Reading a minibinder's interface with a tetratricopeptide repeat protein

An arginine on the first helix of the target stood out from the binding site, with small hydrophobic residues to one side and polar residues to the other. The target was a tetratricopeptide repeat protein from Chromatiaceae, possibly a single domain of it, and the binder was a minibinder of 74 residues. All structures and binding changes described here were predicted by computation, and none was confirmed by measurement.

Target sequence: MPPAVAALAKRAEQQRQSGDAGGAAATLERALRIQPQEAYLWNRLARVRLEQGMSESASKLATRSNTLTGDQPALKRNNWEIIATARRQAGDLQGALEAERKAGGG

Starting binder sequence: QPPAALDSAEDLRDVLVGMFDANDDTEVSVDEISRELAEALEHFSERLREPIRRYLEENRGKRVTIAEFVEAVA

Predicted complex (target, then binder):
């Protein structure tokens, strides 16, 4: 990860922890303009959207992250956990159970 | 050609705040800024890169806050 991208990801995490979800999302979007192929950034943006209660957006972003993970099983598991939580928030309980199985929660 | 991804004072501030795990009132040495930005400058627009390089060369050995640095170059 380029140093500027790593710095922006760190800034976004600071913003998220301080309760500035809008700032965190904007900062991650800037990082994604530099490195749109970085699965970790899509995962972090999905987390921010999930915490904002934006379930459909969170699920789409975590799915996007999964198309980029390659051989990163821990990140894939985390993305499926985000998708499962998003589906529960949306009332799709069958879809949430399917996502939990893919995260390895058997 | 897509525009540079980092092209504003806010972009520069957020990168530095992230790099130094800090806020913009944090005082840092100009030499530390130069080292941390060395590879990152390529992601900034040319509008920002030239003033940044000039400031860093002209102010070697000094200390500034992140806010003062950003105001001076952006």

In the starting model, the binder's first helix lay across the target's Ala7, Leu8 and Arg11, with its opening loop against the target's Arg33 and Ile34 and its second helix against Ala4 and Ile34. Each variant was made from the best design so far, called the incumbent, and compared with it.

Asp14Glu lengthened an acidic side chain on the binder's first helix, where the aspartate lay against the target's Arg11 and formed a salt bridge with it. The variant showed reduced predicted binding to the target. Glutamate kept the bridge, and the binder's Asp11 gained one to the target's Arg33, but the binder's Ala40 lost touch with the target's Ala4. The extra length may have shifted the binder slightly, and the starting design stayed the incumbent.

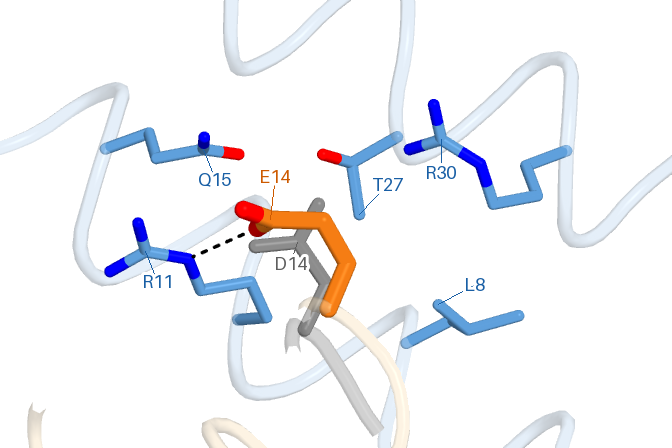
Asp14Glu near the target's Arg11 and Arg30, with the old side chain in gray, the new one in orange and target residues in blue. Dashes in these pictures mark polar contacts in a single prediction; the text goes by what most predictions agree on, which may be fewer bonds.

Val17Tyr, on the same helix, replaced a valine that rested against the target's Arg11. The substitution appeared to improve binding in the model. Tyrosine kept that contact and added a backbone hydrogen bond to the target's Gln14, although the binder's Asp21 came away from the target's Lys10. An aromatic ring offers a broad face to an arginine side chain, which may explain the gain. This variant became the incumbent.

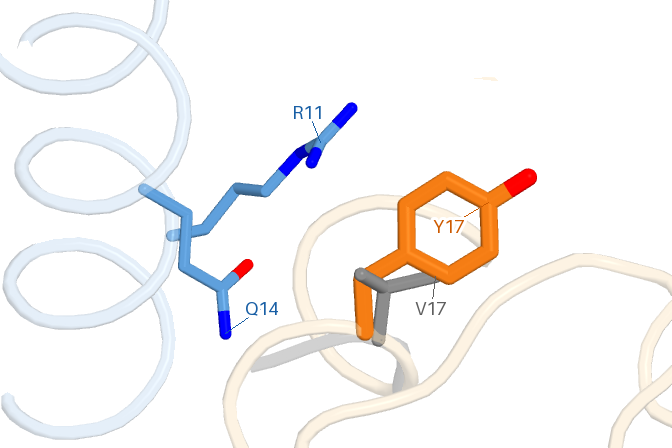
Val17Tyr beside the target's Arg11 and Gln14.

Ala40Leu enlarged a residue on the binder's second helix that sat against the target's Ala4. Binding was evaluated computationally, and the substitution hurt it badly. The variant could not be placed on the target with confidence. Where alanine meets alanine the backbones come close, probably leaving no room for leucine, and Ala40 was retained.

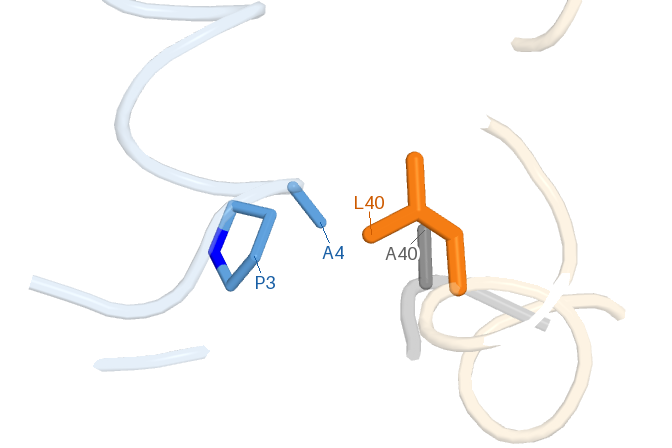
Ala40Leu with the target's Pro3 and Ala4.

Tyr17Asp put a negative charge in place of the binder's ring, which lay along the target's Arg11 at a position hydrogen-bonded to Gln14. After this substitution, the predicted affinity was lower. Aspartate formed a salt bridge with Arg11, but the backbone hydrogen bond disappeared. An exposed charge pair must compete with water and was apparently worth less than the ring, so tyrosine stayed.

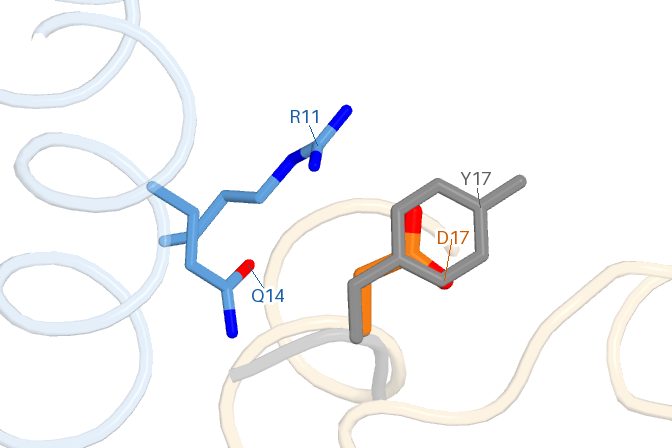
Tyr17Asp next to the target's Arg11 and Gln14.

Val15Ala trimmed a side chain on the binder's first helix that touched the target's Leu8. The computed result was much weaker binding, with no reliable arrangement of the complex. Removing valine's methyl groups likely left a gap in the hydrophobic middle of the interface. The incumbent stood.

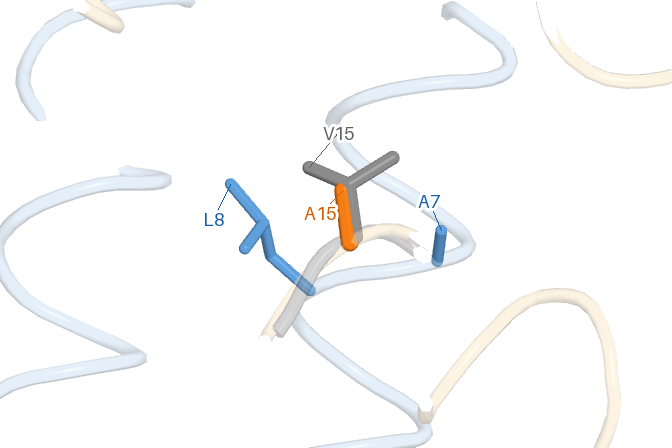
Val15Ala opposite the target's Ala7 and Leu8.

Leu6Phe altered the binder's opening loop, where leucine nestled against the target's Arg30 and Ile34. The variant showed sharply reduced predicted binding and was set aside. No dependable bound structure emerged, but a reasonable inference is that the larger, rigid ring did not fit the space that leucine filled.

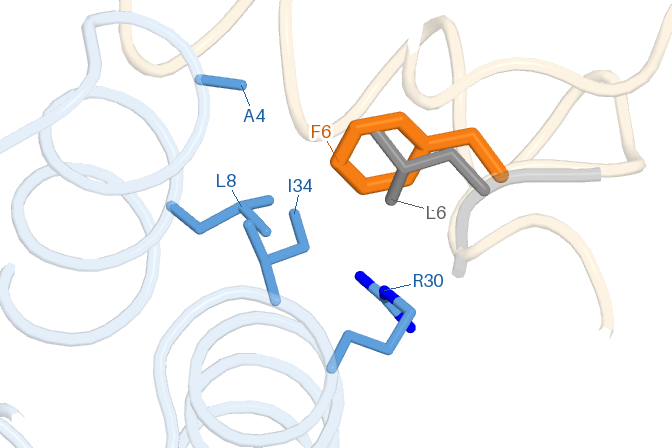
Leu6Phe among the target's Ala4, Leu8, Arg30 and Ile34.

Glu39Asp shortened a residue on the binder's second helix that leaned on the target's Pro3. It appeared to have essentially no effect on modelled binding. Aspartate only grazed Pro3. The binder's Leu6 and Asp11 lost packing against the target's Arg30, and its Met19 left Pro3, while its Asp21 regained the target's Lys10. These peripheral contacts seemed able to shift at little cost, and the incumbent was kept.

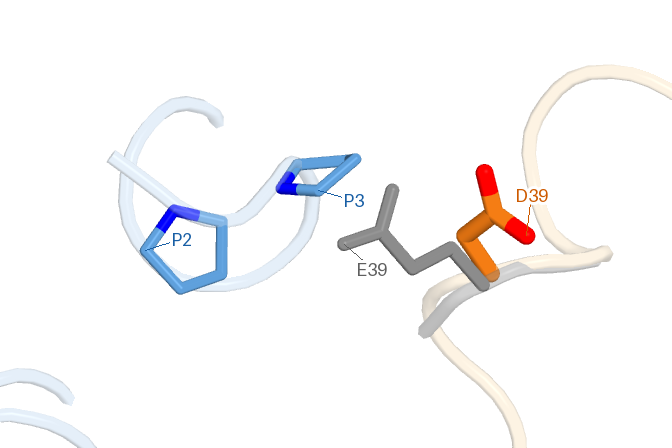
Glu39Asp near the target's Pro2 and Pro3.

His43Met, a turn further along that helix, replaced a histidine in contact with the target's Ile34. When evaluated in the model, it neither clearly helped nor hurt binding. Methionine reached the target's Pro2 and Ala4 as well as Ile34. The binder's Glu10 gained packing and a salt bridge with the target's Arg30, and its Val15 met Ala7, but its Leu6 and Asp11 no longer lay against Arg30. Gains and losses may have cancelled, and histidine remained.

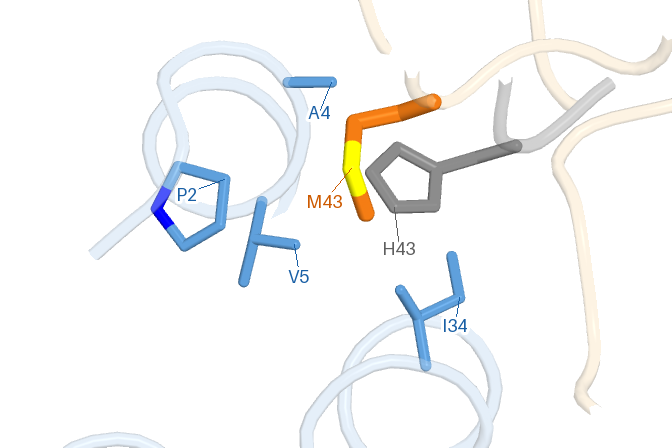
His43Met with the target's Pro2, Ala4, Val5 and Ile34.

Asp21Leu changed the loop after the binder's first helix, where aspartate hydrogen-bonded to the target's Gln14. After the substitution, the expected affinity was lower. Leucine only brushed the target's Lys10 and Gln14. A bulky hydrophobic group probably suited this polar edge poorly, and it was not carried forward.

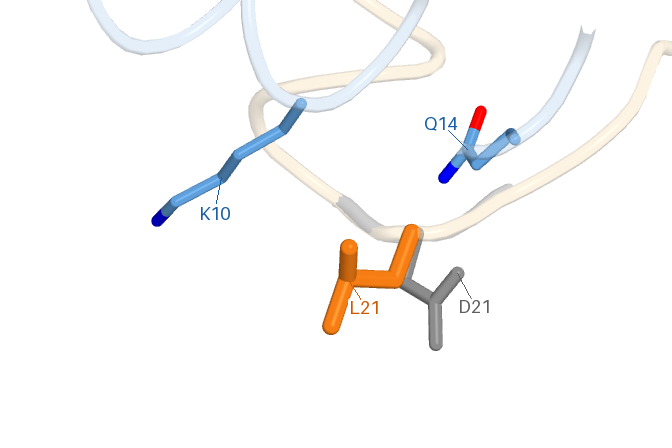
Asp21Leu beside the target's Lys10 and Gln14.

Gly18Ala added a methyl group to the binder's first helix at a point just within reach of the target's Ala7, Lys10, Arg11 and Gln14. Far weaker binding was computed, and the binder found no convincing position. Alanine usually stabilizes a helix better than glycine, so crowding was the likelier cause: the absence of a side chain may have let the helices approach closely. Glycine was kept.

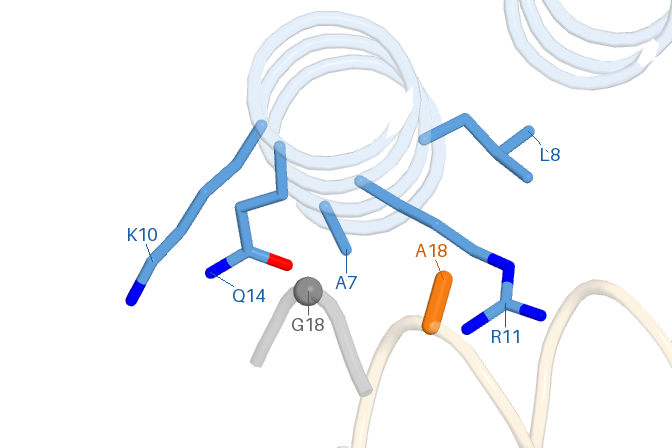
Gly18Ala facing the target's Ala7, Leu8, Lys10, Arg11 and Gln14.

Leu6Met offered an unbranched side chain in place of the binder's leucine against the target's Arg30 and Ile34. The variant showed reduced binding in the prediction. Methionine held Ile34 but not Arg30, and the binder's Asp11 and Met19 lost packing against the target's Arg30 and Pro3, respectively. Together with the phenylalanine result, this suggested that leucine's shape mattered beyond its hydrophobicity, and leucine stayed.

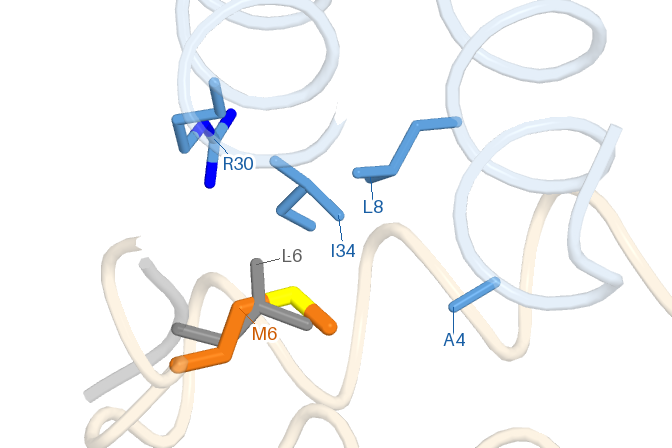
Leu6Met among the target's Ala4, Leu8, Arg30 and Ile34.

Asp14Glu was then made in the incumbent carrying Tyr17, where the aspartate lay against the target's Arg11 and formed salt bridges with both Arg11 and Arg30. It appeared to impair predicted binding. Glutamate touched both arginines but bridged only to Arg11. The binder's Asp11 gained a bridge to the target's Arg33, while its Tyr17 lost the hydrogen bond to Gln14 and its Met19 lost Pro3. The longer acid again seemed to disturb its neighbours and was dropped.

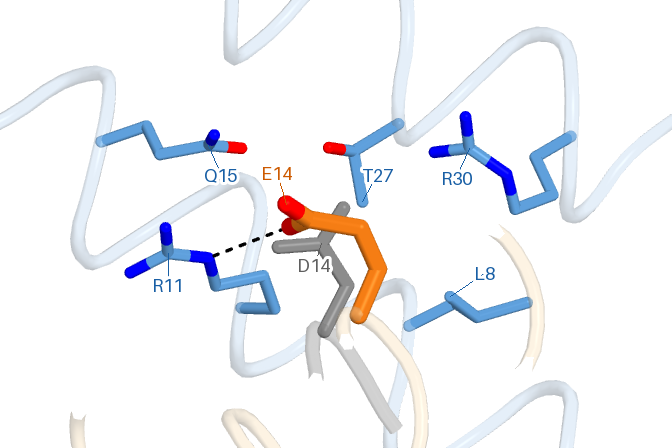
Asp14Glu with the target's Leu8, Arg11, Gln15, Thr27 and Arg30.

Asp14Ala removed the same binder carboxylate from between the target's Arg11 and Arg30. In the computed evaluation, this left binding about where it was. Alanine made only glancing contact with the target's Ala7, Leu8, Arg11 and Thr27. The salt bridges vanished, as did the binder's Tyr17 hydrogen bond and its Met19 contact with Pro3, so the contacts did not explain the tolerance. The incumbent kept its aspartate.

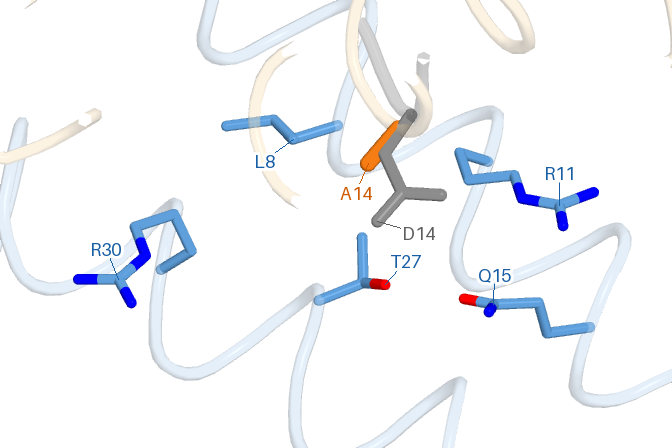
Asp14Ala with the target's Leu8, Arg11, Thr27 and Arg30.

Tyr17Thr placed a small polar residue where the binder's tyrosine met the target's Arg11 and Gln14. Afterwards, the modelled affinity was lower. Threonine hydrogen-bonded to Arg11 and preserved the backbone bond to Gln14, and the binder's Asp21 regained the target's Lys10. Since valine, aspartate and threonine all fell short of tyrosine, the ring's broad surface was the likeliest source of its advantage. Tyr17 remained.

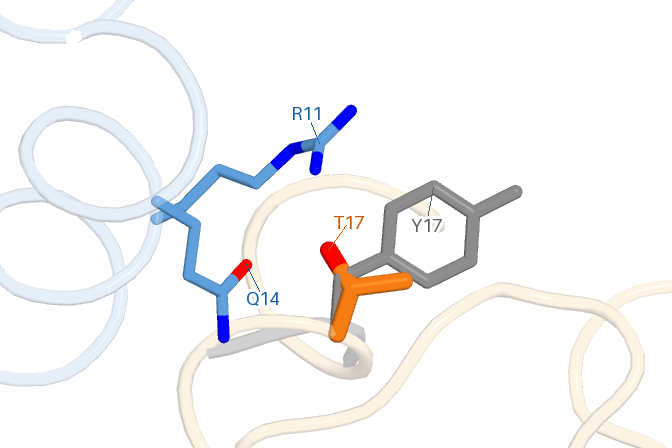
Tyr17Thr beside the target's Arg11 and Gln14.

Asp11Asn neutralized a residue on the binder's first helix that lay against the target's Arg30 and formed a salt bridge with it. The calculation gave tighter binding. Asparagine kept the packing without the bridge, and the binder's Asp14 also lost its bridge to Arg30, while the binder's Ala5 gained a backbone hydrogen bond to that arginine. Removing the charge may have freed Arg30 to engage the opening loop. This variant became the incumbent.

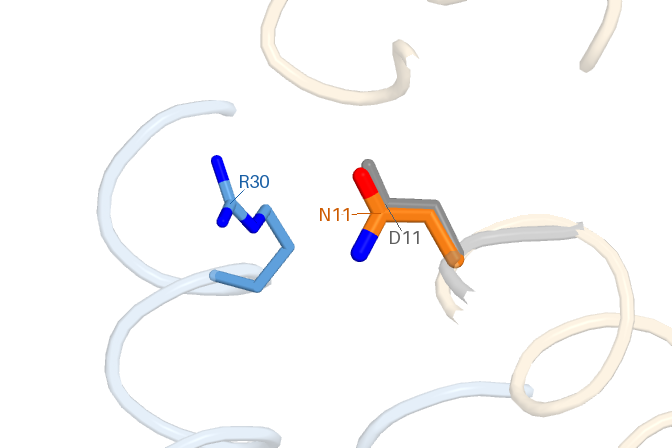
Asp11Asn against the target's Arg30.

Ala22Leu enlarged a binder loop residue that was only faintly in contact with the target's Gln14. The variant showed greatly reduced predicted binding, and its placement on the target was uncertain. So slight a contact could not account for this, though leucine may have disturbed the binder's own loop. Alanine was retained.

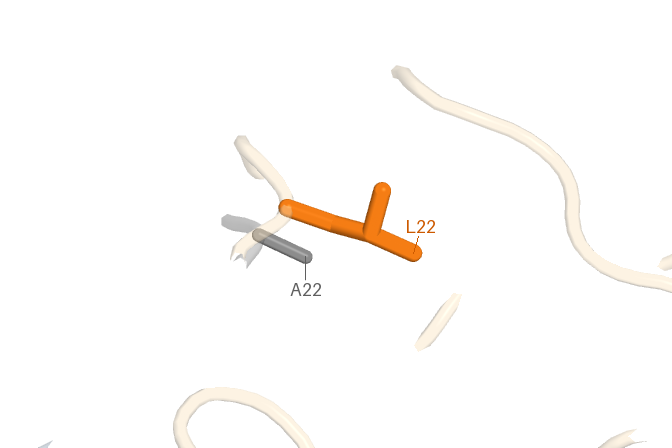
Ala22Leu laid onto the earlier design's pose, with no target residue close enough to be drawn.

Asp21Gly removed a binder side chain that, in this incumbent, touched the target's Lys10 and hydrogen-bonded to Gln14. It appeared to improve computed binding. Glycine scarcely reached Gln14, and the binder's Met19 lost the target's Pro3, so the contacts offered no explanation. Glycine may have allowed a backbone turn that was less comfortable for aspartate or leucine. The variant became the incumbent.

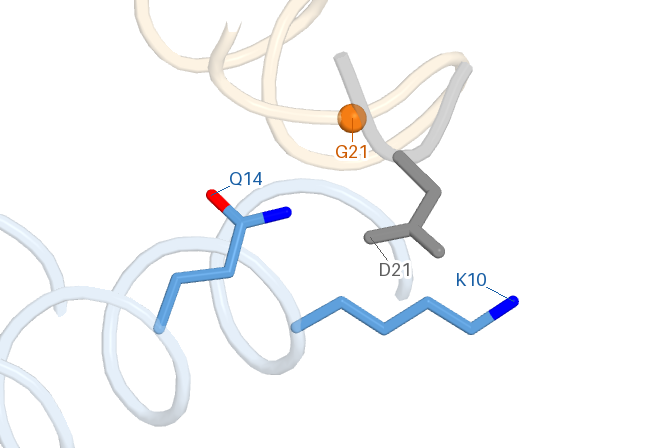
Asp21Gly near the target's Lys10 and Gln14.

Asp14Ala was next made in the binder carrying Asn11 and Gly21, where the aspartate lay against the target's Arg11 and bridged to it alone. On evaluation, the substitution was predicted to hurt binding severely, and no trustworthy complex was obtained. With the binder's Asp11 and Asp21 already gone, Asp14 may have become the main acidic anchor on this basic surface, although neither earlier substitution was isolated as the cause. A change tolerated in one background was costly in another, and Asp14 stayed.

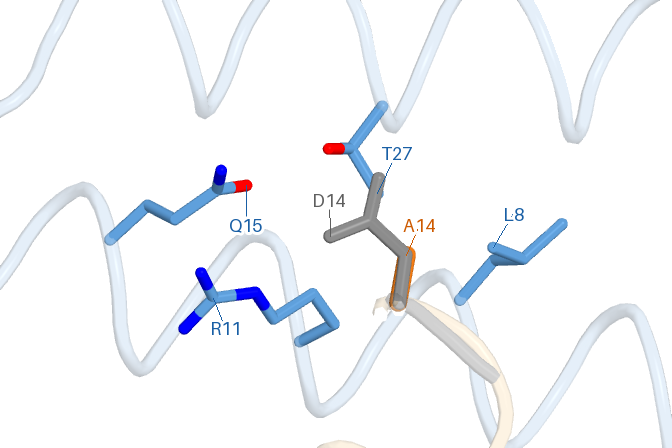
Asp14Ala laid onto the earlier design's pose, with the target's Leu8, Arg11, Gln15 and Thr27.

The best design overall carried Asp11Asn, Val17Tyr and Asp21Gly. It was predicted to bind far better than the starting design, with a confidently modelled interface.

Final binder sequence: QPPAALDSAENLRDVLYGMFGANDDTEVSVDEISRELAEALEHFSERLREPIRRYLEENRGKRVTIAEFVEAVA

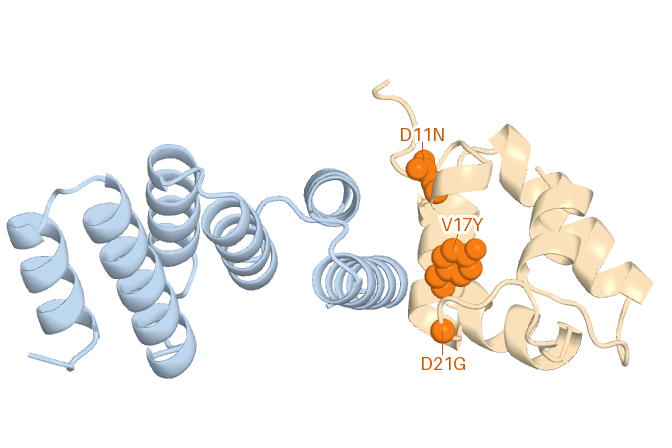
The whole final complex, with the target in pale blue, the binder in pale orange and the side chains that differ from the start as orange spheres.

For this target, the predictions favored a closely fitted hydrophobic centre: the binder's Leu6 against the target's Arg30 and Ile34, Val15 against Leu8, and small residues at Gly18 and Ala40 where the helices approached. At the target's Arg11, they favored a short acid at binder position 14 and a tyrosine at 17. Near the target's Arg30 they preferred a neutral amide at binder position 11, and in the binder's loop glycine at 21 and alanine at 22. Binder positions 39 and 43 tolerated the substitutions tried. The models argued against adding bulk at binder positions 6, 18, 21, 22 and 40, shrinking 15 or 17, lengthening the acid at 14 or removing it once nearby acids were gone, and assuming that every target arginine needed another salt bridge.